The target was the bacterial peptide methionine sulfoxide reductase MsrA.

Target sequence: MENSNHRICGFAAGCYWGVEHAFKMLEGVLKTEVGFQGGHIENPSYKEVCQTDTGHAEVVRVTYDPEKISLSRLLDAFFFMHDPTQLNKQGPDVGSQYRSALFPESPWDQEDVAIIKEAIEKRRDQYSSPIVTTIEENQTFYSAEDSHQDYLVNNPGGYCHIGLDTFAKLKQGLF

Starting binder: SDREREDRAAIGVRPRIRALAHELERRLGRDLTDDQSRALQAEAWAAADRSRDDEELDRRLERLFDRLLEEFRRQ

Here is the predicted structure of the unmutated complex.
């Protein structure tokens, strides 16, 4: 009942430490959780994902209030924070775990699929290379250990592929 | 748990890889290629597997840095 209005979507845009922090800047985001999704290994460790071909992306599972922020607006932030034309990498982070990807909550609403496809289509001419973002349905989310959650809150000087100016713009709605 | 301890040890590897990559790029005067980044990542993780603690890891990464810098200059 209290949670019946909440929606969930998984977002992969590189190292999930920075991506989680970016989504936490947005009004209407109720919860973030970092983990692994889209691979063929059940319940992987962080080390397994970093060292072997598990097929998992690093994913931020975002819980949001659709009355305060739309999926379309979350997608605005998603495309603002990263380069969706980099295949199996994001900036200095090379590997399929750093791929640009979207993970709909199963079962996925067909209206949400249409919103995602429109978000990609309206941005095609903004890039000199194709958008390679994948839409990965029916994938189990595996939560990372507690030490990875809220990493940049707990470690303000920690590694981040997203710049401080980008966080400020996200918090201000300038995206 | 054993998983949580493993993850805590592994967390420190990622910042070290970033620091090595940044310093390599600074010394080379150019960005690493994707192949060079993969090589750095694979070898840094292998060094972590062989290391008992952070001090040993940092010593192995210093040797790795020197070798990769020389190798990448030829590429």
């Amino acid at each position: 009942m209290e949670n019946s209005n909440h929606r969930i979507c998984g977002f992969a845009a590189g190292c999930y430490w920075g991506v989680e922090h970016a989504f936490k800047m947005l009004e209407g985001v109720l919860k973030t959780e970092v983990g692994f999704q889209g691979g063929h290994i059940e319940n992987p460790s962080y080390k397994e994902v970093c060292q072997t071909d598990t097929g998992h992306a690093e994913v931020v599972r975002v819980t949001y209030d659709p009355e305060k922020i739309s999926l379309s607006r979350l997608l605005d932030a998603f495309f603002f924070m990263h380069d969706p034309t980099q295949l199996n990498k994001q900036g200095p982070d090379v590997g399929s775990q750093y791929r640009s990807a979207l993970f709909p909550e199963s079962p996925w609403d067909q209206e949400d699929v249409a919103i995602i496809k429109e978000a990609i289509e309206k941005r095609r001419d903004q890039y000199s290379s194709p958008i390679v973002t994948t839409i990965e349905e029916n994938q189990t989310f595996y939560s990372a250990e507690d030490s990875h959650q809220d990493y940049l809150v707990n470690n303000p000087g920690g590694y981040c592929h997203i710049g401080l100016d980008t966080f400020a713009k996200l918090k201000q709605g300038l995206f | 748990s054993d998983r949580e301890r493993e993850d805590r040890a592994a967390i420190g590897v990622r910042p070290r890889i970033r620091a090595l990559a940044h310093e390599l790029e600074r010394r080379l005067g150019r960005d690493l290629t994707d192949d060079q980044s993969r090589a750095l990542q694979a070898e840094a993780w292998a060094a972590a597997d062989r290391s008992r603690d952070d001090e040993e890891l940092d010593r192995r990464l210093e040797r790795l840095f020197d070798r990769l810098l020389e190798e990448f200059r030829r590429q």

None of these binders was made or assayed, and all structures and effects on binding are predictions.

## R38K

The starting binder was the first parent, and its R38, on helix 2, rested against target V94. With R38K, the binder was predicted to bind about as avidly as before, and the parent was kept. K38 also lay against V94, suggesting that either side chain's hydrocarbon stem could serve.

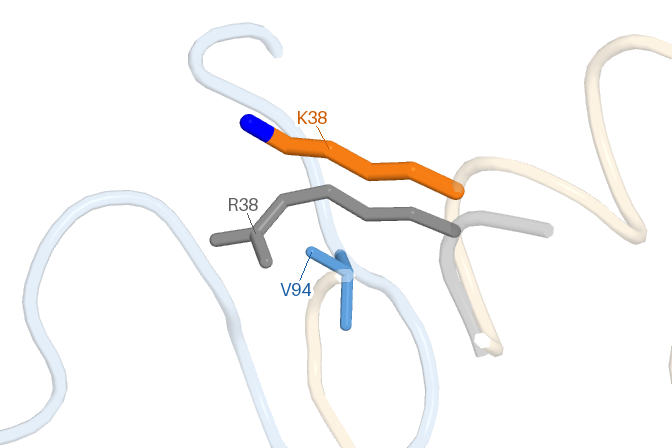
R38K beside target V94, with the old side chain in gray, the new one in orange and the target in blue. Throughout, dashed lines are the polar contacts of just the one model drawn; the text follows the consensus of the predictions, so the two can differ.

## Q41K

Binder Q41, on helix 2, hydrogen-bonded to the backbone of target V94. With Q41K, the modelled complex seemed far more loosely bound, and the mutant was dropped. K41 kept that hydrogen bond, so the contacts did not explain the loss. Lysine's length or charge may have suited the site poorly.

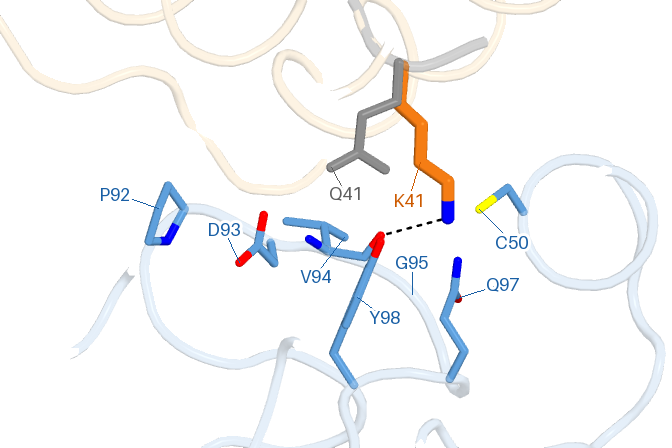
Q41K with nearby target residues including C50, D93, V94 and Y98.

## D34M

Binder D34, on helix 2, lay against target K89 and formed a salt bridge with it. The D34M change was predicted to hurt and was not kept. M34 touched target K89 and V94, and binder E4 gained a hydrogen bond to the backbone of target S147. These contacts apparently could not make up for the lost charge pair.

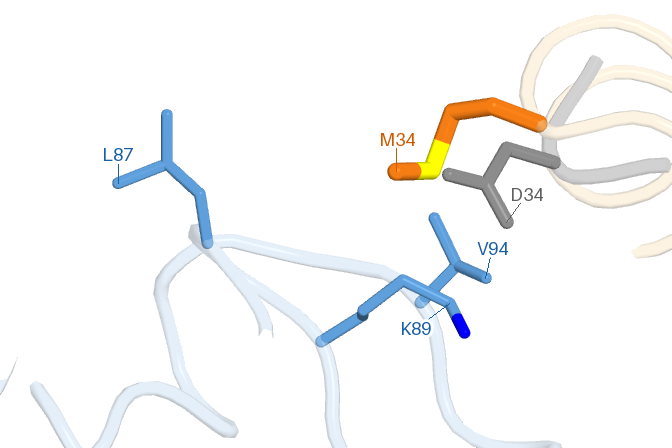
D34M with target L87, K89 and V94.

## Q41R

This substitution put arginine in place of binder Q41, the hydrogen-bond partner of the target's V94 backbone. When Q41R was applied, predicted binding weakened sharply, and the parent stayed. The mutant could not be placed reliably on the target. Together with Q41K, this suggested that the site disfavored long, positive side chains.

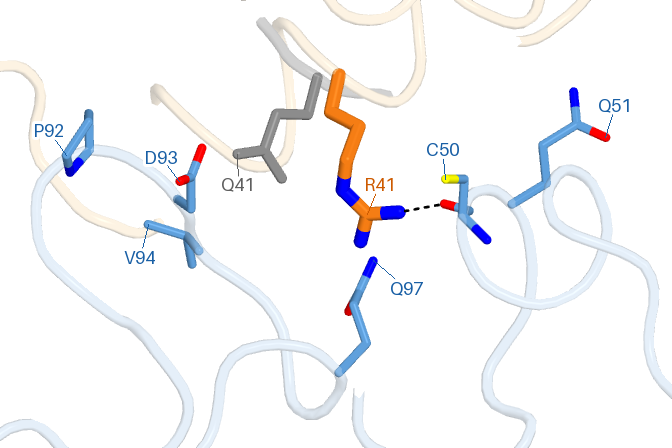
Q41R with target residues including C50, Q51, D93 and V94.

## W45Y

Binder W45, on helix 2, covered K47, C50 and Q51 of a target helix. The predicted binding verdict for W45Y was that it worsened, so it was set aside. Y45 reached C50 and Q51 but not K47, probably because its ring was smaller. Binder R14 gained contact with target Y159, but binder R3, E6 and I11 each lost an interaction.

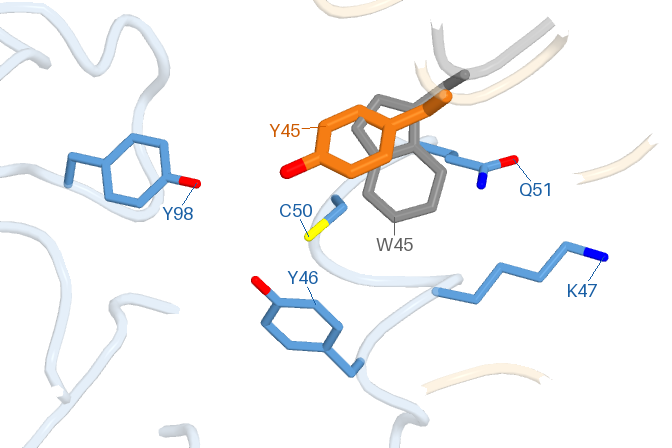
W45Y with target Y46, K47, C50, Q51 and Y98.

## R3F

Binder R3, early in helix 1, hydrogen-bonded to the backbone of target N43 and P44 and touched S45 and E145. Once the binder took on R3F, its predicted engagement was impaired, and the parent was retained. F3 lay against target P44, S45 and E145, but its ring could not donate hydrogen bonds. That likely outweighed a new bond between binder R18 and target Y159.

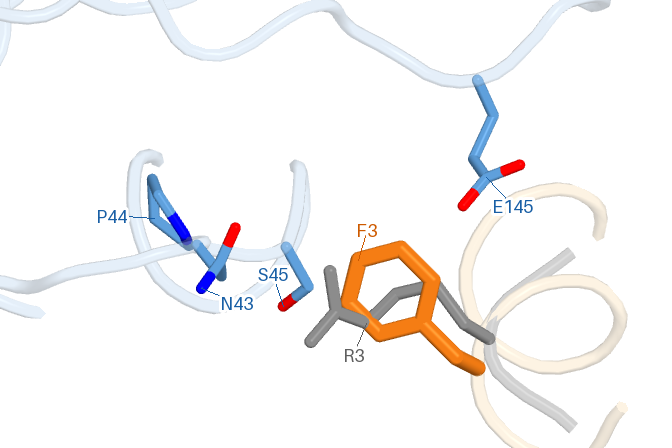
R3F with target N43, P44, S45 and E145.

## E6K

Binder E6, on helix 1, leaned on target K47. With E6K, the binder was expected to bind less avidly, and the substitution was discarded. K6 made no lasting target contact, although binder R3 gained a salt bridge to target E145. Losing the K47 contact may have mattered, as may placing a second positive charge nearby.

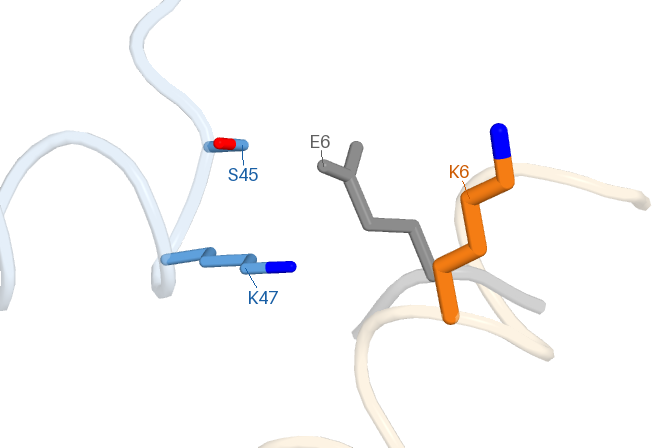
E6K with target S45 and K47.

## E23Y

Binder E23, on helix 1, had no consistent contact with the target. With E23Y, the computed complex seemed much more loosely bound, so the parent stood. No dependable binding arrangement emerged, and the contacts offered no explanation. An effect on the binder's own structure was one possibility.

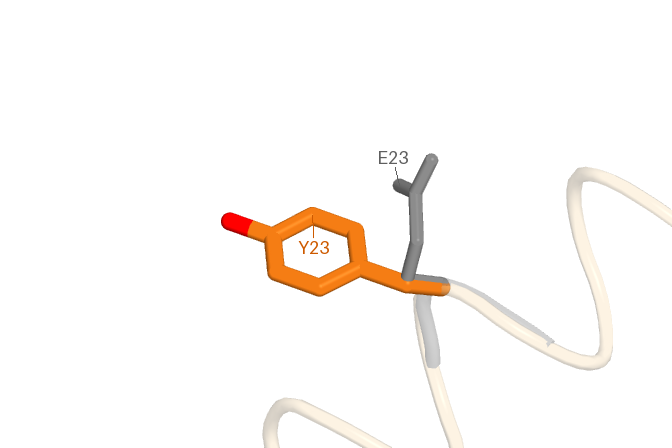
E23Y overlaid on the parent's pose, with no target residue close enough to draw.

## S37Y

Binder S37, on helix 2, sat against target V94. The S37Y change seemed to hurt predicted binding and was not carried forward. Y37 touched target P92 and V94 and hydrogen-bonded to the P92 backbone. These added contacts did not account for the decline, though the bulky ring may have fitted awkwardly against the loop.

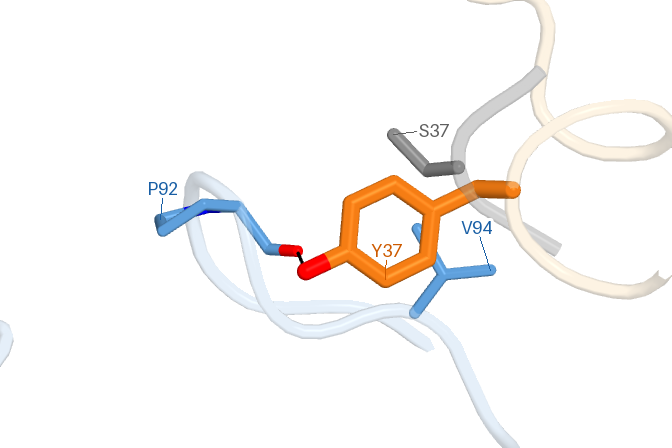
S37Y with target P92 and V94.

## E6L

Here leucine replaced binder E6, which lay against target K47. When E6L was applied, the modelled association weakened, and the parent was kept. L6 had no steady partner on the target. Binder R3 gained a salt bridge to target E145 and binder R18 a hydrogen bond to target Y159, but these apparently did not offset losing the polar residue beside K47.

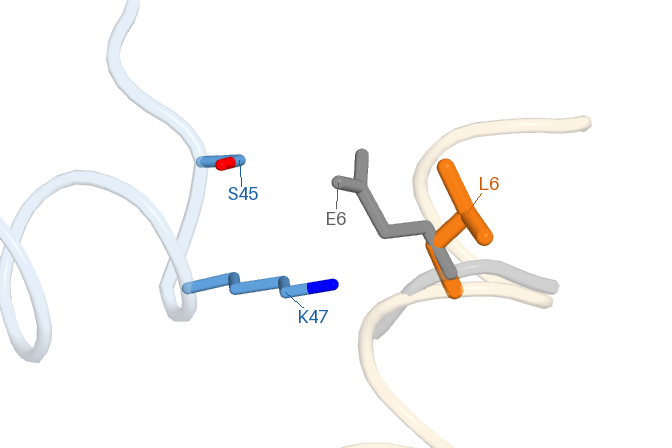
E6L with target S45 and K47.

## W45F

Phenylalanine replaced binder W45, whose indole spanned target K47, C50 and Q51. For W45F, the computed verdict was poorer binding, and the mutant was dropped. Like tyrosine, F45 missed K47, again suggesting that a single ring was too small. Binder R14 gained contact with target Y159, while binder D7 lost contact with target E145 and binder D49 lost its hydrogen bond to target Q51.

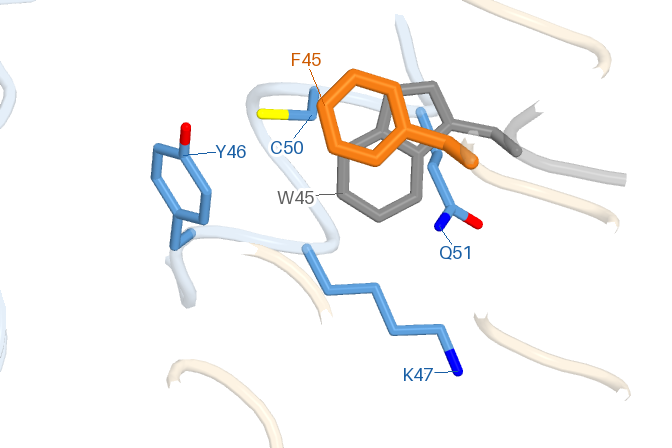
W45F with target Y46, K47, C50 and Q51.

## R14Q

Binder R14, on helix 1, lay against target W17 and Y98, hydrogen-bonded to Y98 and formed a salt bridge with D93. Once the binder took on R14Q, its predicted engagement was enhanced, and this mutant became the parent.

Q14 kept the Y98 hydrogen bond and touched target C50, while binder Q41 switched its backbone hydrogen bond from target V94 to C50. Binder R18, one helical turn along, now paired with target D93. The shorter, neutral glutamine may have relieved crowding between the arginines while leaving D93 with a partner.

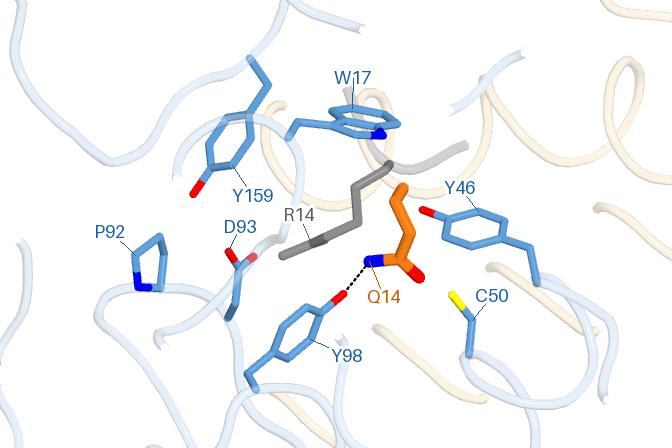
R14Q with target residues including W17, C50, D93 and Y98.

## R18Q

In the new parent, binder R18 formed the salt bridge with target D93 and touched Y159. With R18Q, the binder was predicted to bind far less avidly, so R18 stayed. Q18 still touched Y159, as binder P15 now did too, but the salt bridge was gone. With position 14 already neutral, D93 had probably lost its remaining positive partner on the binder.

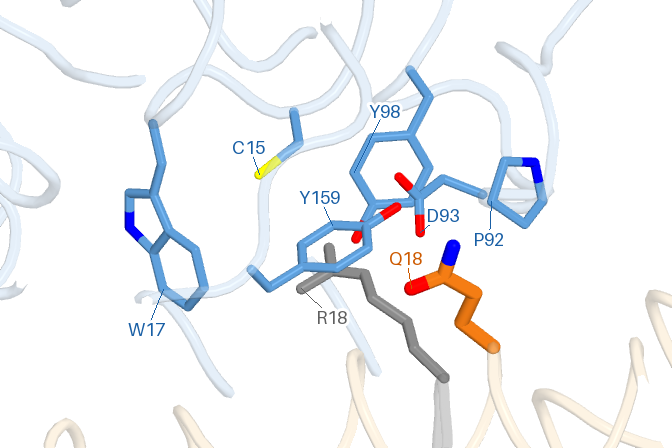
R18Q with target residues including W17, D93, Y98 and Y159.

## E6H

Histidine replaced binder E6, which still rested on target K47. With E6H, the predicted complex seemed more loosely bound, and the parent was unchanged. H6 found no stable contact, and binder R3 lost its contacts with target S45 and E145. Binder E4 moved away from the like-charged E145, but the start of helix 1 appeared less well seated overall.

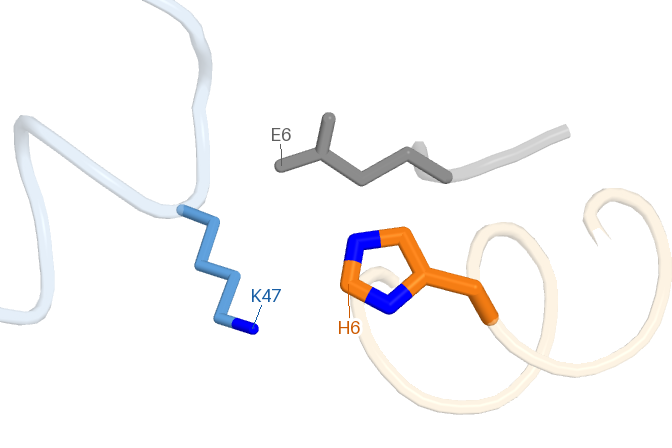
E6H near target K47, with the parent binder overlaid on the mutant's pose.

## P15V

Binder P15, within helix 1, lay against target W17. The P15V change was predicted to help, and the mutant carrying R14Q+P15V became the parent.

V15 only grazed target W17 and Y151. However, binder A10 gained contacts with target Y46 and K47, and binder I11 with Y46, while binder Q14 and Q41 let go of target C50. Proline lacks the backbone NH needed for helical hydrogen bonding, so replacing it may have let helix 1 settle better against the target.

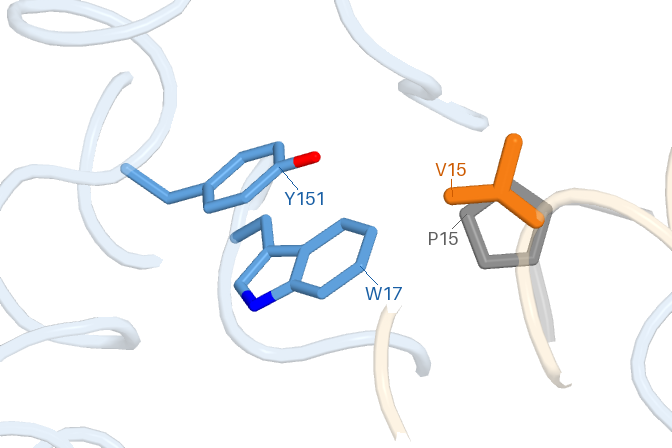
P15V with target W17 and Y151.

## D34L

Binder D34 now touched both target K89 and V94 and retained its salt bridge to K89. When D34L was applied, computed binding weakened, and D34 was kept. L34 touched the same residues without the salt bridge. As with methionine, hydrophobic contact seemed a poor replacement for the negative charge.

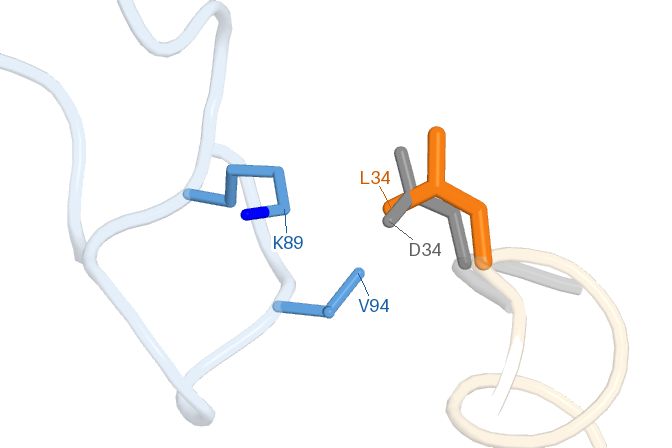
D34L with target K89 and V94.

## E6Q

In this parent, binder E6 only brushed target S45 and K47. The predicted verdict for E6Q was roughly steady binding, and the parent stayed. Q6 had no persistent target contact. Glutamine's resemblance to glutamate may have made it tolerable, or E6 may simply have mattered less here than in the earlier parents.

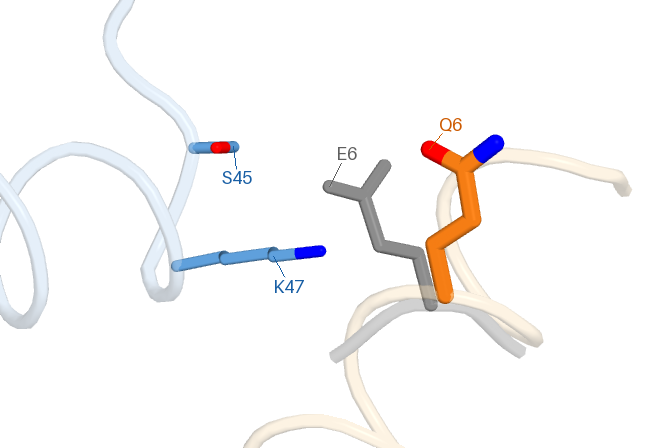
E6Q with target S45 and K47.

## Final design and target preferences

The best design carried R14Q+P15V and was predicted to bind far better than the starting binder, with a confidently modelled interface.

Final binder: SDREREDRAAIGVQVRIRALAHELERRLGRDLTDDQSRALQAEAWAAADRSRDDEELDRRLERLFDRLLEEFRRQ

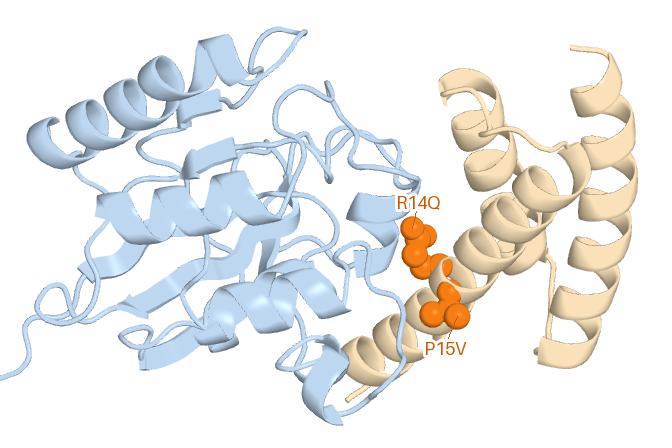
The final complex, with the target in pale blue, the binder in pale orange and the R14Q+P15V side chains as orange spheres.

On binder helix 1, the predictions favored a hydrogen-bond donor such as R3 at the target P44 backbone, a neutral Q14 bonded to target Y98, and a positive R18 paired with target D93. Valine was preferred to proline at binder position 15. Binder A10 and I11 supplied hydrophobic contact around target Y46, with I11 also reaching W17, and binder D7 hydrogen-bonded to target H148, though these three positions were never varied.

On helix 2, the predictions favored a negative D34 facing target K89, a small S37 and a neutral Q41 beside target V94, and the broad W45 ring across target K47, C50 and Q51. Binder D49, also never varied, bonded to target K47 and Q51. Binder position 38 accepted arginine or lysine.

The substitutions to avoid, according to the predictions, were lysine or arginine at binder position 41, glutamine at 18 alongside Q14, and tyrosine at 23. Smaller penalties came with hydrophobic residues at 34, smaller rings at 45, phenylalanine at 3, tyrosine at 37, and lysine, leucine or histidine at 6.